Designing an antibody Fv against a Burkholderia killing trait domain-containing protein

The target, a killing trait domain-containing protein from Burkholderia (residues unprefixed): MSITNAQIQGIAAPRPLVEALEALNSSTLTADAIAQLQVSTEEKNAMLAVLNSTATRVGINSMSISLPVKSVLLAIAGV

The starting Fv (H: for heavy, L: for light, each chain numbered sequentially): VH: QVQLVQSGAEVKKPGASVKVSCKASGYTLTDHYIHWVRQAPGQGLEWIGEFDLQYNDTNYNEKFKSKATMTVDTSTNTAYMELSSLRSEDTAVYYCASEPGLGGGELEDYWGQGTLVTVSS VL: DIQMTQSPSSLSASVGDRVTITCSASSSVNLVYWYQQKPGKAPKLLIYDISTLQSGVPSRFSGSGSGTDYTFTISSLQPEDIATYYCQQNLYYPLTFGQGTKVEIK

Predicted complex (target, then binder):
Amino acid sequence: MSITNAQIQGIAAPRPLVEALEALNSSTLTADAIAQLQVSTEEKNAMLAVLNSTATRVGINSMSISLPVKSVLLAIAGV
Amino acid sequence: QVQLVQSGAEVKKPGASVKVSCKASGYTLTDHYIHWVRQAPGQGLEWIGEFDLQYNDTNYNEKFKSKATMTVDTSTNTAYMELSSLRSEDTAVYYCASEPGLGGGELEDYWGQGTLVTVSS
Amino acid sequence: DIQMTQSPSSLSASVGDRVTITCSASSSVNLVYWYQQKPGKAPKLLIYDISTLQSGVPSRFSGSGSGTDYTFTISSLQPEDIATYYCQQNLYYPLTFGQGTKVEIK
């Protein structure tokens, strides 16, 4: 399960979050940058789990995050 | 009781504008996404665009970007869609639909009753 | 734009029959909804996230699929299931619907 930044660019989600997801997919997003984002705590926690390679399908699916964003996070994480 | 109530049917001449309203009750629009969808007579569904009040973000289907303008009045909990430069092919039923933005693991989908806009010369 | 192509465009079946509708996406989507629309009414969401039934939807409805190929099934068609059914991909802007499948009773 891989996803390109071109595919991420098109997802049905707020643009600031899309930009963060692109950076996560490119391995250029840091934990400090995630902390500064103007997004929800659960969105930050999900991105941190992916960044730290601790994300699981069950863990992501249980979070209060929109379905398009969950789908992308799972694709980035490869789970 | 959650409900979306749309304004009544409109008959317009080509070149006119129309503004369709969609009033929400039983919840506050600021926690939701509002979608607009149209259906020409005997045809399928077409997504016009969405308004996300939580992120103050709007996304239009490129096909409708010069035709439709979506707004929300938070003081009246009412969404609006204005259609400009109406043509006969804009004759359709226009629906608003709402879903919770960050409501957790359960999706709830609400639709207005639809507003028929008829454009005739 | 991702095109969603439904098959068949229409079908006629007997009460109790198993009905299958397919939806093919022009590229991988992995987030598909199914709607039921009766004449003169707004669409009603039956299935979201490919296979999850909306609250209050009878268990005879089901969905499956992945990537580009998605299936909607009515295990035992009932008279009240006469409607037009639409798939929708909900992952990428612009959100796009299939063209619809009209289901009738023989």

Every structure and outcome here was predicted by a model, and none was checked at the bench.

1. The first trial paired L:L31E with L:Y92F. L:Leu31 rested against the target's Leu67 and Pro68, and L:Tyr92 against Gln7, Gly10 and Ile11. Applied together, the mutations yielded a looser predicted binder, so the starting design remained the incumbent. The variant could not be placed reliably on the target. A charge beside two nonpolar residues was a plausible culprit, though the lost tyrosine hydroxyl may also have mattered.

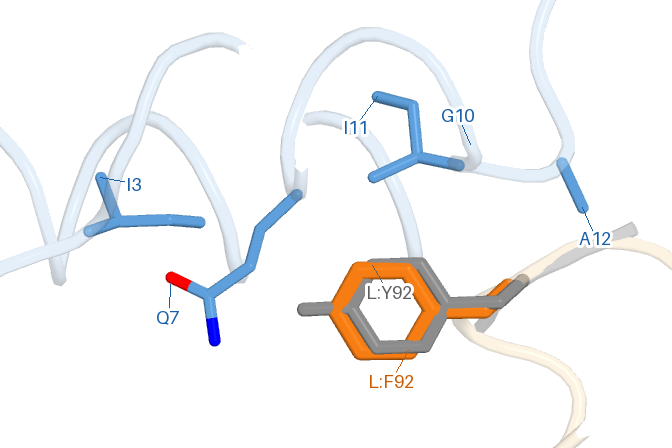
L:Y92F, with the old side chain in gray, the new one in orange, and target residues including Gln7, Gly10 and Ile11 in blue. Each close-up shows one of several predicted models, with close polar atoms joined by dashes; a bond that most other predictions lack is treated as absent in the text.

2. Consider L:L91P, in CDR-L3, where the leucine contacted Ile11 and Pro68 and shared a backbone hydrogen bond with Ala12. It worsened predicted binding and was dropped. No dependable binding mode emerged. Proline probably reached less of the nonpolar surface, and its ring may have distorted the backbone that paired with the target.

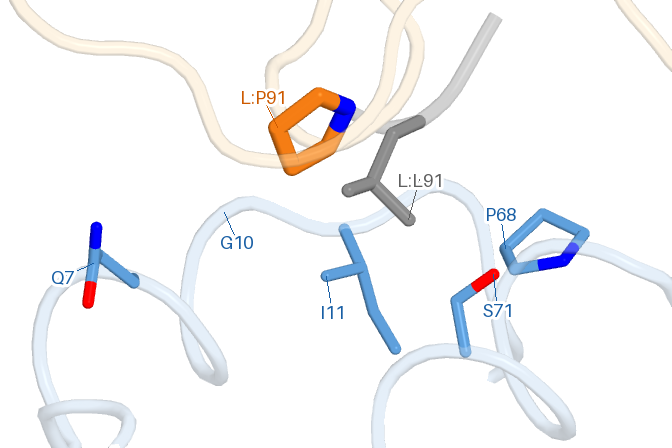
L:L91P beside target Gln7, Gly10, Ile11, Pro68 and Ser71.

3. H:D52S replaced a CDR-H2 aspartate that only grazed Pro14. It left the Fv a stronger predicted binder and became the incumbent. The serine also just grazed Pro14, but H:Tyr33 now packed against that proline and H:Asp57 against both Pro14 and Arg15, while L:Leu91 lost touch with Ile11. Removing a charge beside the proline ring may have let the neighbors settle closer.

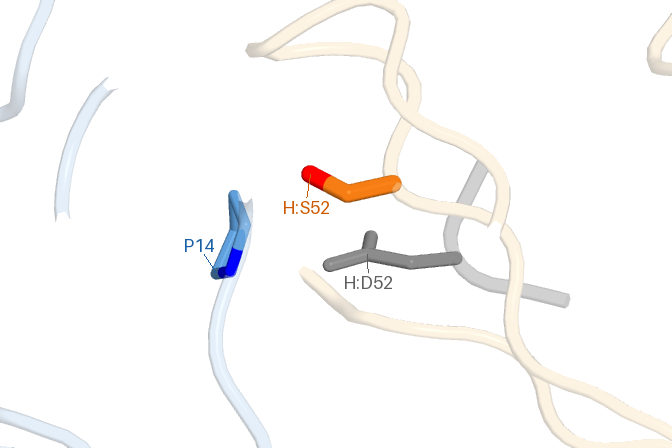
H:D52S next to target Pro14.

4. H:Y55R came with H:L102Y. H:Tyr55 lay against Pro14 and Val39 and hydrogen-bonded to Glu43, while H:Leu102, in CDR-H3, brushed Ile65. When both went into the binder, predicted affinity fell sharply, and neither was kept. The modelled complex was too uncertain to read. Arginine might seem a natural partner for Glu43, but it probably replaced the ring's packing poorly; the bulkier residue at H:102 could also have been responsible.

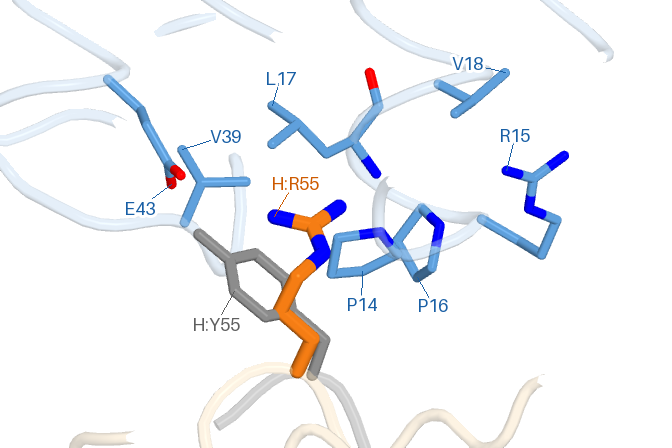
H:Y55R overlaid on the earlier design's pose, near target Pro14, Arg15, Val39 and Glu43.

5. L:L91F and L:Y93I both altered CDR-L3. L:Leu91 touched Pro68, L:Tyr93 touched Ala12, Ala13 and Arg15, and their backbones bonded to Ala12 and Gly10, respectively. As for binding, the pair was predicted to hold the target more tightly and joined the incumbent. Both backbone bonds survived, with L:Phe91 spanning Ile11, Pro68, Ser71 and Val72 and L:Ile93 resting on Ala12. New hydrogen bonds linked H:Tyr55 to the Ser40 backbone, H:Asn59 to the Ala13 backbone, and L:Asn30 to Ser71. The phenyl ring seemed to fill a largely nonpolar patch better, although the mutations' separate contributions were unknown.

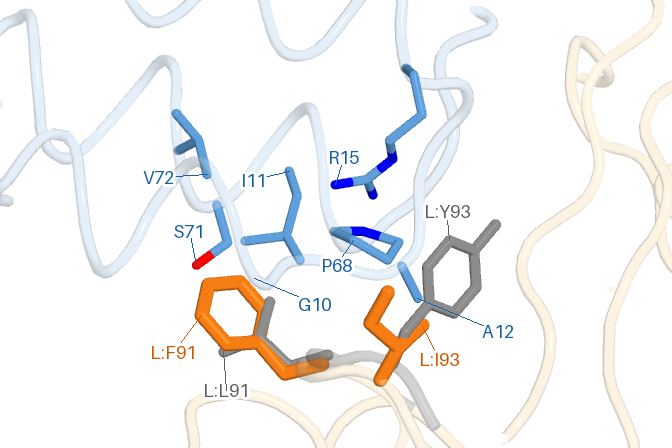
L:L91F and L:Y93I among target Gly10, Ile11, Ala12, Arg15, Pro68, Ser71 and Val72.

6. H:Y55N removed the tyrosine that lay on Pro14 and Val39 and bonded to Glu43 and the Ser40 backbone. Once the binder took it on, its predicted engagement with the target was severely impaired, and the tyrosine stayed. No trustworthy structure resulted. Asparagine can form hydrogen bonds, but it was probably too short to reach those partners and offered no comparable packing surface.

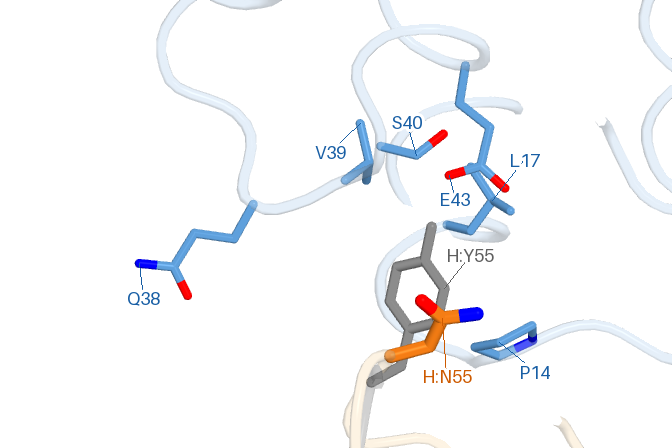
H:Y55N overlaid on the earlier design's pose, near target Pro14, Val39, Ser40 and Glu43.

7. L:N90A was combined with L:I93S. L:Asn90 made only glancing contact with Ala12 and Pro68, while L:Ile93 sat on Ala12 and bonded to Gly10 through its backbone. Applied to the incumbent, the pair yielded a far looser predicted binder and was discarded. Its position on the target was unresolved. Serine may have given up useful nonpolar contact at Ala12, but this trial alone could not apportion blame.

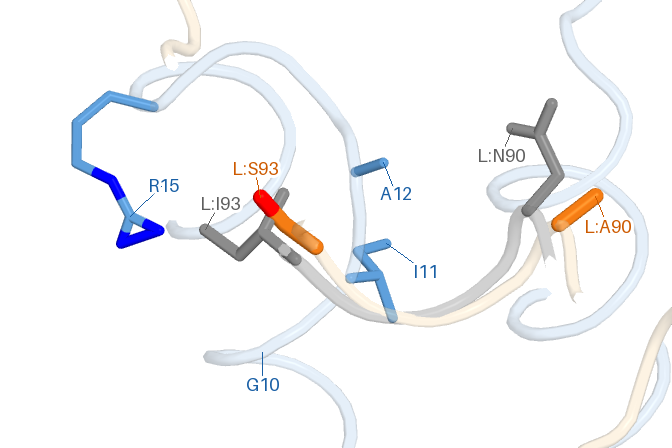
L:I93S and L:N90A with target Gly10, Ile11, Ala12 and Arg15.

8. Consider H:S52H together with L:N90A. H:Ser52 skimmed Pro14, and L:Asn90 skimmed Ala12 and Pro68. The combination improved predicted binding and became the incumbent. H:His52 packed against Ala13 and Pro14, while L:Ala90 remained marginal. H:Glu50 gained contact with Ala12, and H:Tyr55 lost its bond to Ser40. The histidine ring offered a plausible explanation, though neither mutation was isolated. Since alanine was acceptable here, L:I93S became the likelier cause of the loss in trial 7.

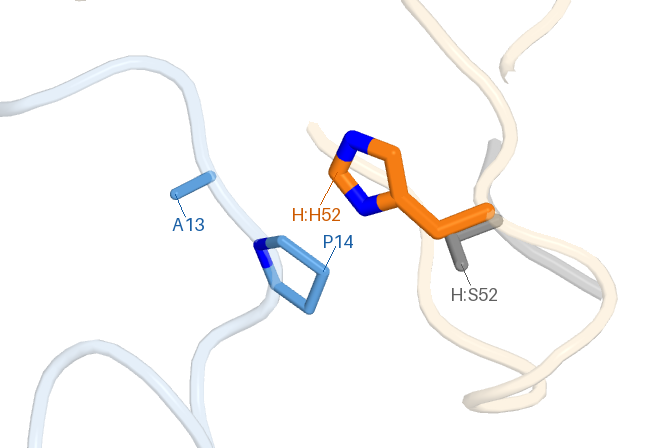
H:S52H beside target Ala13 and Pro14.

9. H:I34M came with H:G103R. H:Ile34, in CDR-H1, had no consistent target contact, and H:Gly103, in CDR-H3, lightly touched Ser64. With both in the binder, computed affinity fell steeply, and the incumbent stood. No reliable arrangement was found, so contacts could not show which mutation did the damage.

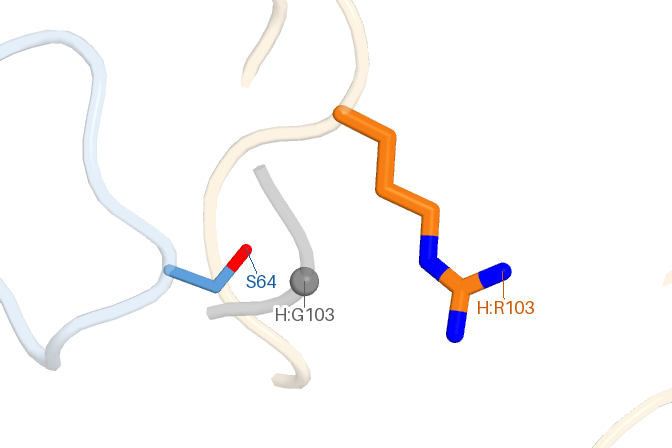
H:G103R overlaid on the earlier design's pose, beside target Ser64.

10. H:G103R was then made alone, replacing the same glycine near Ser64. On its own, it was predicted to make the Fv bind much more loosely and was not kept. The complex was again poorly defined. Arginine was thus enough to cause a large loss, perhaps because the loop needed glycine's flexibility or had no room for a long, charged side chain.

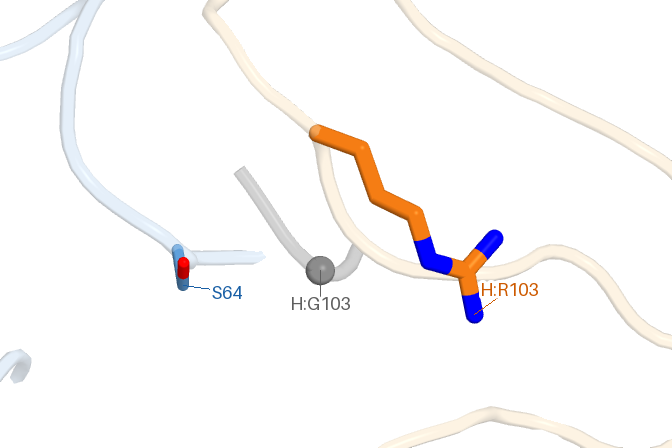
Target Ser64 and H:G103R, with the variant laid onto the earlier design's pose.

11. H:Q54K accompanied H:G103R. H:Gln54, in CDR-H2, just reached Ser40, as H:Gly103 did Ser64. When the binder took on both, its modelled engagement was badly impaired, and the incumbent was unchanged. There was no convincing placement to inspect. The lysine did not offset the arginine, and its own effect remained unknown.

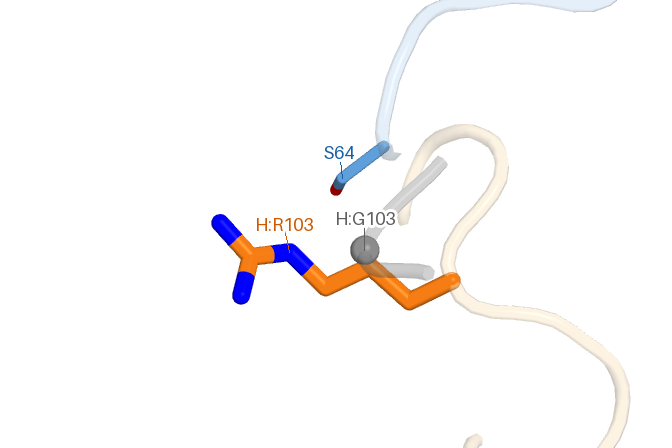
H:G103R near target Ser64.

12. L:F91A removed the ring that contacted Ile11, Pro68, Ser71 and Val72, at a position whose backbone bonded to Ala12. Applied to the incumbent, it yielded a much looser predicted binder, so phenylalanine stayed. The variant found no well-defined seat. Together with the proline result, this suggested that L:91 needed a large hydrophobic side chain to bridge Ile11 and the helix carrying Pro68.

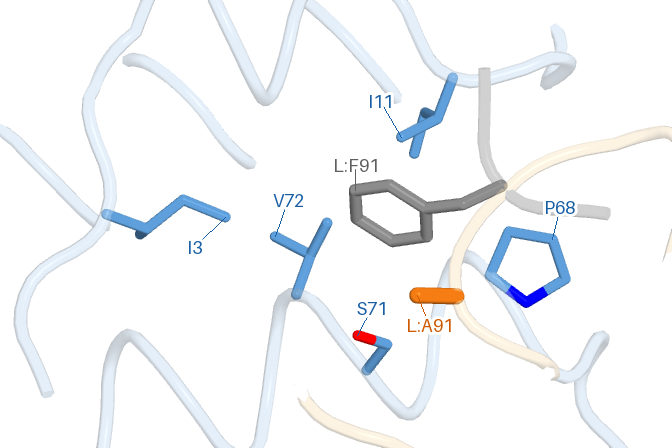
L:F91A among target Ile3, Ile11, Pro68, Ser71 and Val72.

13. Consider H:G103R with L:A90T. The glycine brushed Ser64, and the alanine brushed Ala12 and Pro68. The pair greatly worsened predicted binding and was dropped. The new contacts could not be determined. Arginine alone had already done comparable harm, so little could be concluded about threonine.

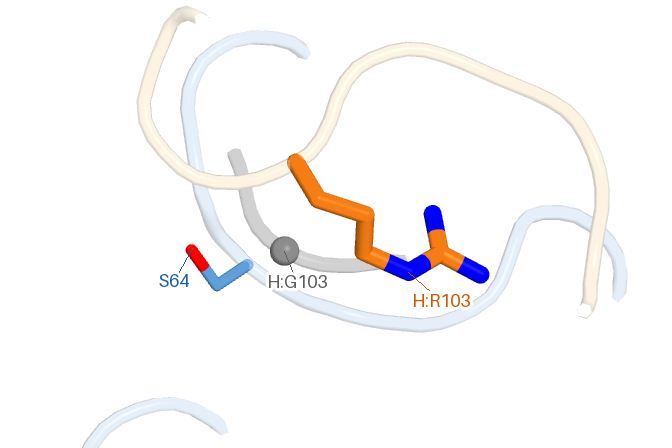
H:G103R superimposed on the earlier design's pose, with target Ser64.

14. L:Y33D and L:Y92E exchanged tyrosines for acids. L:Tyr33, in CDR-L1, leaned on Leu67, and L:Tyr92 covered Gln7, Gly10 and Ile11. The mutations left the Fv a far weaker predicted binder and were rejected. L:Asp33 scarcely reached Leu67, L:Glu92 kept only Gly10, and the H:Gly104 backbone lost its hydrogen bond to Ser64. Both mutations put charge where a ring had covered mostly nonpolar surface, so either or both could have been costly.

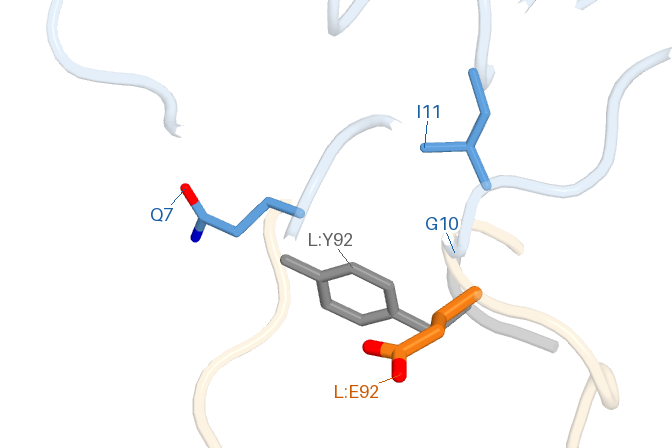
L:Y92E beside target Gln7, Gly10 and Ile11.

15. L:Y48W enlarged a framework residue that sat against Leu67. When it went into the binder, predicted affinity fell sharply, and tyrosine was retained. Tryptophan still contacted Leu67, but H:Leu102 lost its packing against Ile65 and Ser66, and H:Gly104 its backbone bond to Ser64. The larger ring may have pushed CDR-H3 off the target, preserving its own contact at another loop's expense.

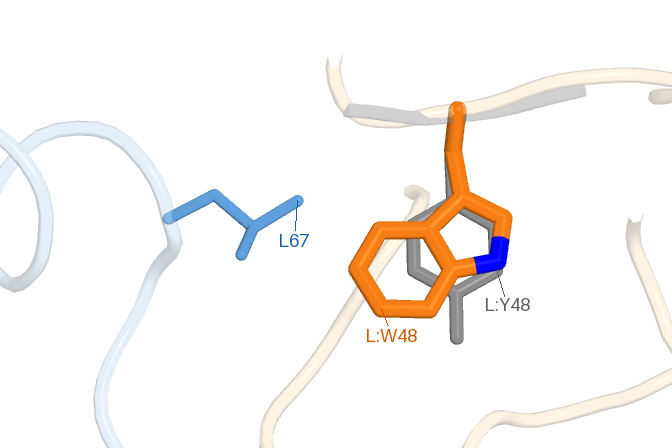
L:Y48W next to target Leu67.

16. L:I93T changed an isoleucine that, in the incumbent, touched Ile11 and Ala12 and shared a backbone bond with Gly10. Once the binder took it on, predicted engagement was greatly impaired, and isoleucine stayed. Threonine kept the backbone bond and the Ala12 contact, and even added a hydrogen bond to the Gly10 backbone, but it lost Ile11. H:Glu50 also lost Ala12, and H:Asn59 its bonds to Ala13 and Arg15. As the serine variant had hinted, nonpolar bulk seemed to be worth more here than a small residue's hydroxyl.

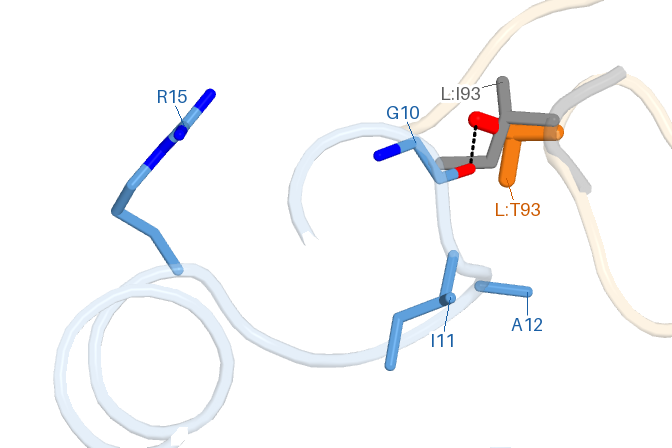
L:I93T with target Gly10, Ile11, Ala12 and Arg15.

The best design overall came from trial 8 and differed from the start by H:D52H, L:N90A, L:L91F and L:Y93I. It was predicted to bind far better than the starting Fv, with moderate confidence in the modelled interface.

Its sequence: VH: QVQLVQSGAEVKKPGASVKVSCKASGYTLTDHYIHWVRQAPGQGLEWIGEFHLQYNDTNYNEKFKSKATMTVDTSTNTAYMELSSLRSEDTAVYYCASEPGLGGGELEDYWGQGTLVTVSS VL: DIQMTQSPSSLSASVGDRVTITCSASSSVNLVYWYQQKPGKAPKLLIYDISTLQSGVPSRFSGSGSGTDYTFTISSLQPEDIATYYCQQAFYIPLTFGQGTKVEIK

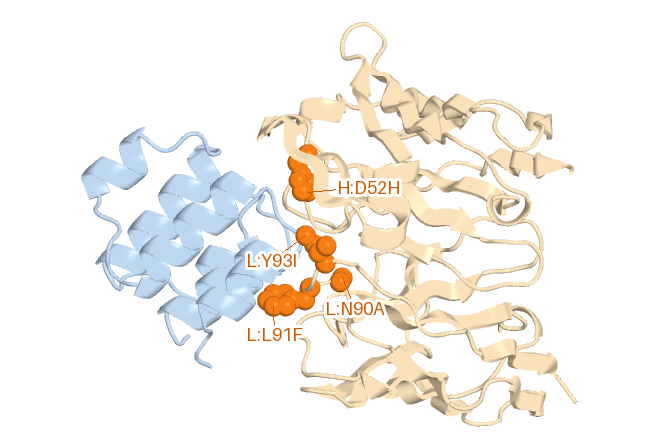
The whole final complex, with the target in pale blue, the binder in pale orange, and side chains that differ from the start as orange spheres.

The predictions favored a CDR-L3 that paired its backbone with the target's Gly10 and Ala12 and surrounded those bonds with nonpolar packing. That meant a large hydrophobic residue at L:91, where phenylalanine reached Ile11, Pro68, Ser71 and Val72, alongside L:Tyr92 and an aliphatic L:Ile93. Alanine was acceptable at L:90. Nearby, L:Leu31, L:Tyr33 and L:Tyr48 covered Leu67, and L:Asn30 bonded to Ser71.

On the heavy chain, the predictions favored rings around Pro14: H:Tyr33, H:His52 and H:Tyr55, the last also bonding to Glu43. Polar H:Asp57 and H:Asn59 held Arg15, with H:Asn59 also reaching the Ala13 backbone. CDR-H3 lay along Ser64 to Ser66, using H:Leu102 for packing and the H:Gly104 backbone for hydrogen bonding, with glycine between them.

The clearest things to avoid, each predicted from a single mutation, were proline or alanine at L:91, threonine at L:93, asparagine at H:55, arginine at H:103, tryptophan at L:48 and the original aspartate at H:52. Acids at L:31, L:33 and L:92 also looked unfavorable, although they were only tried in paired mutations.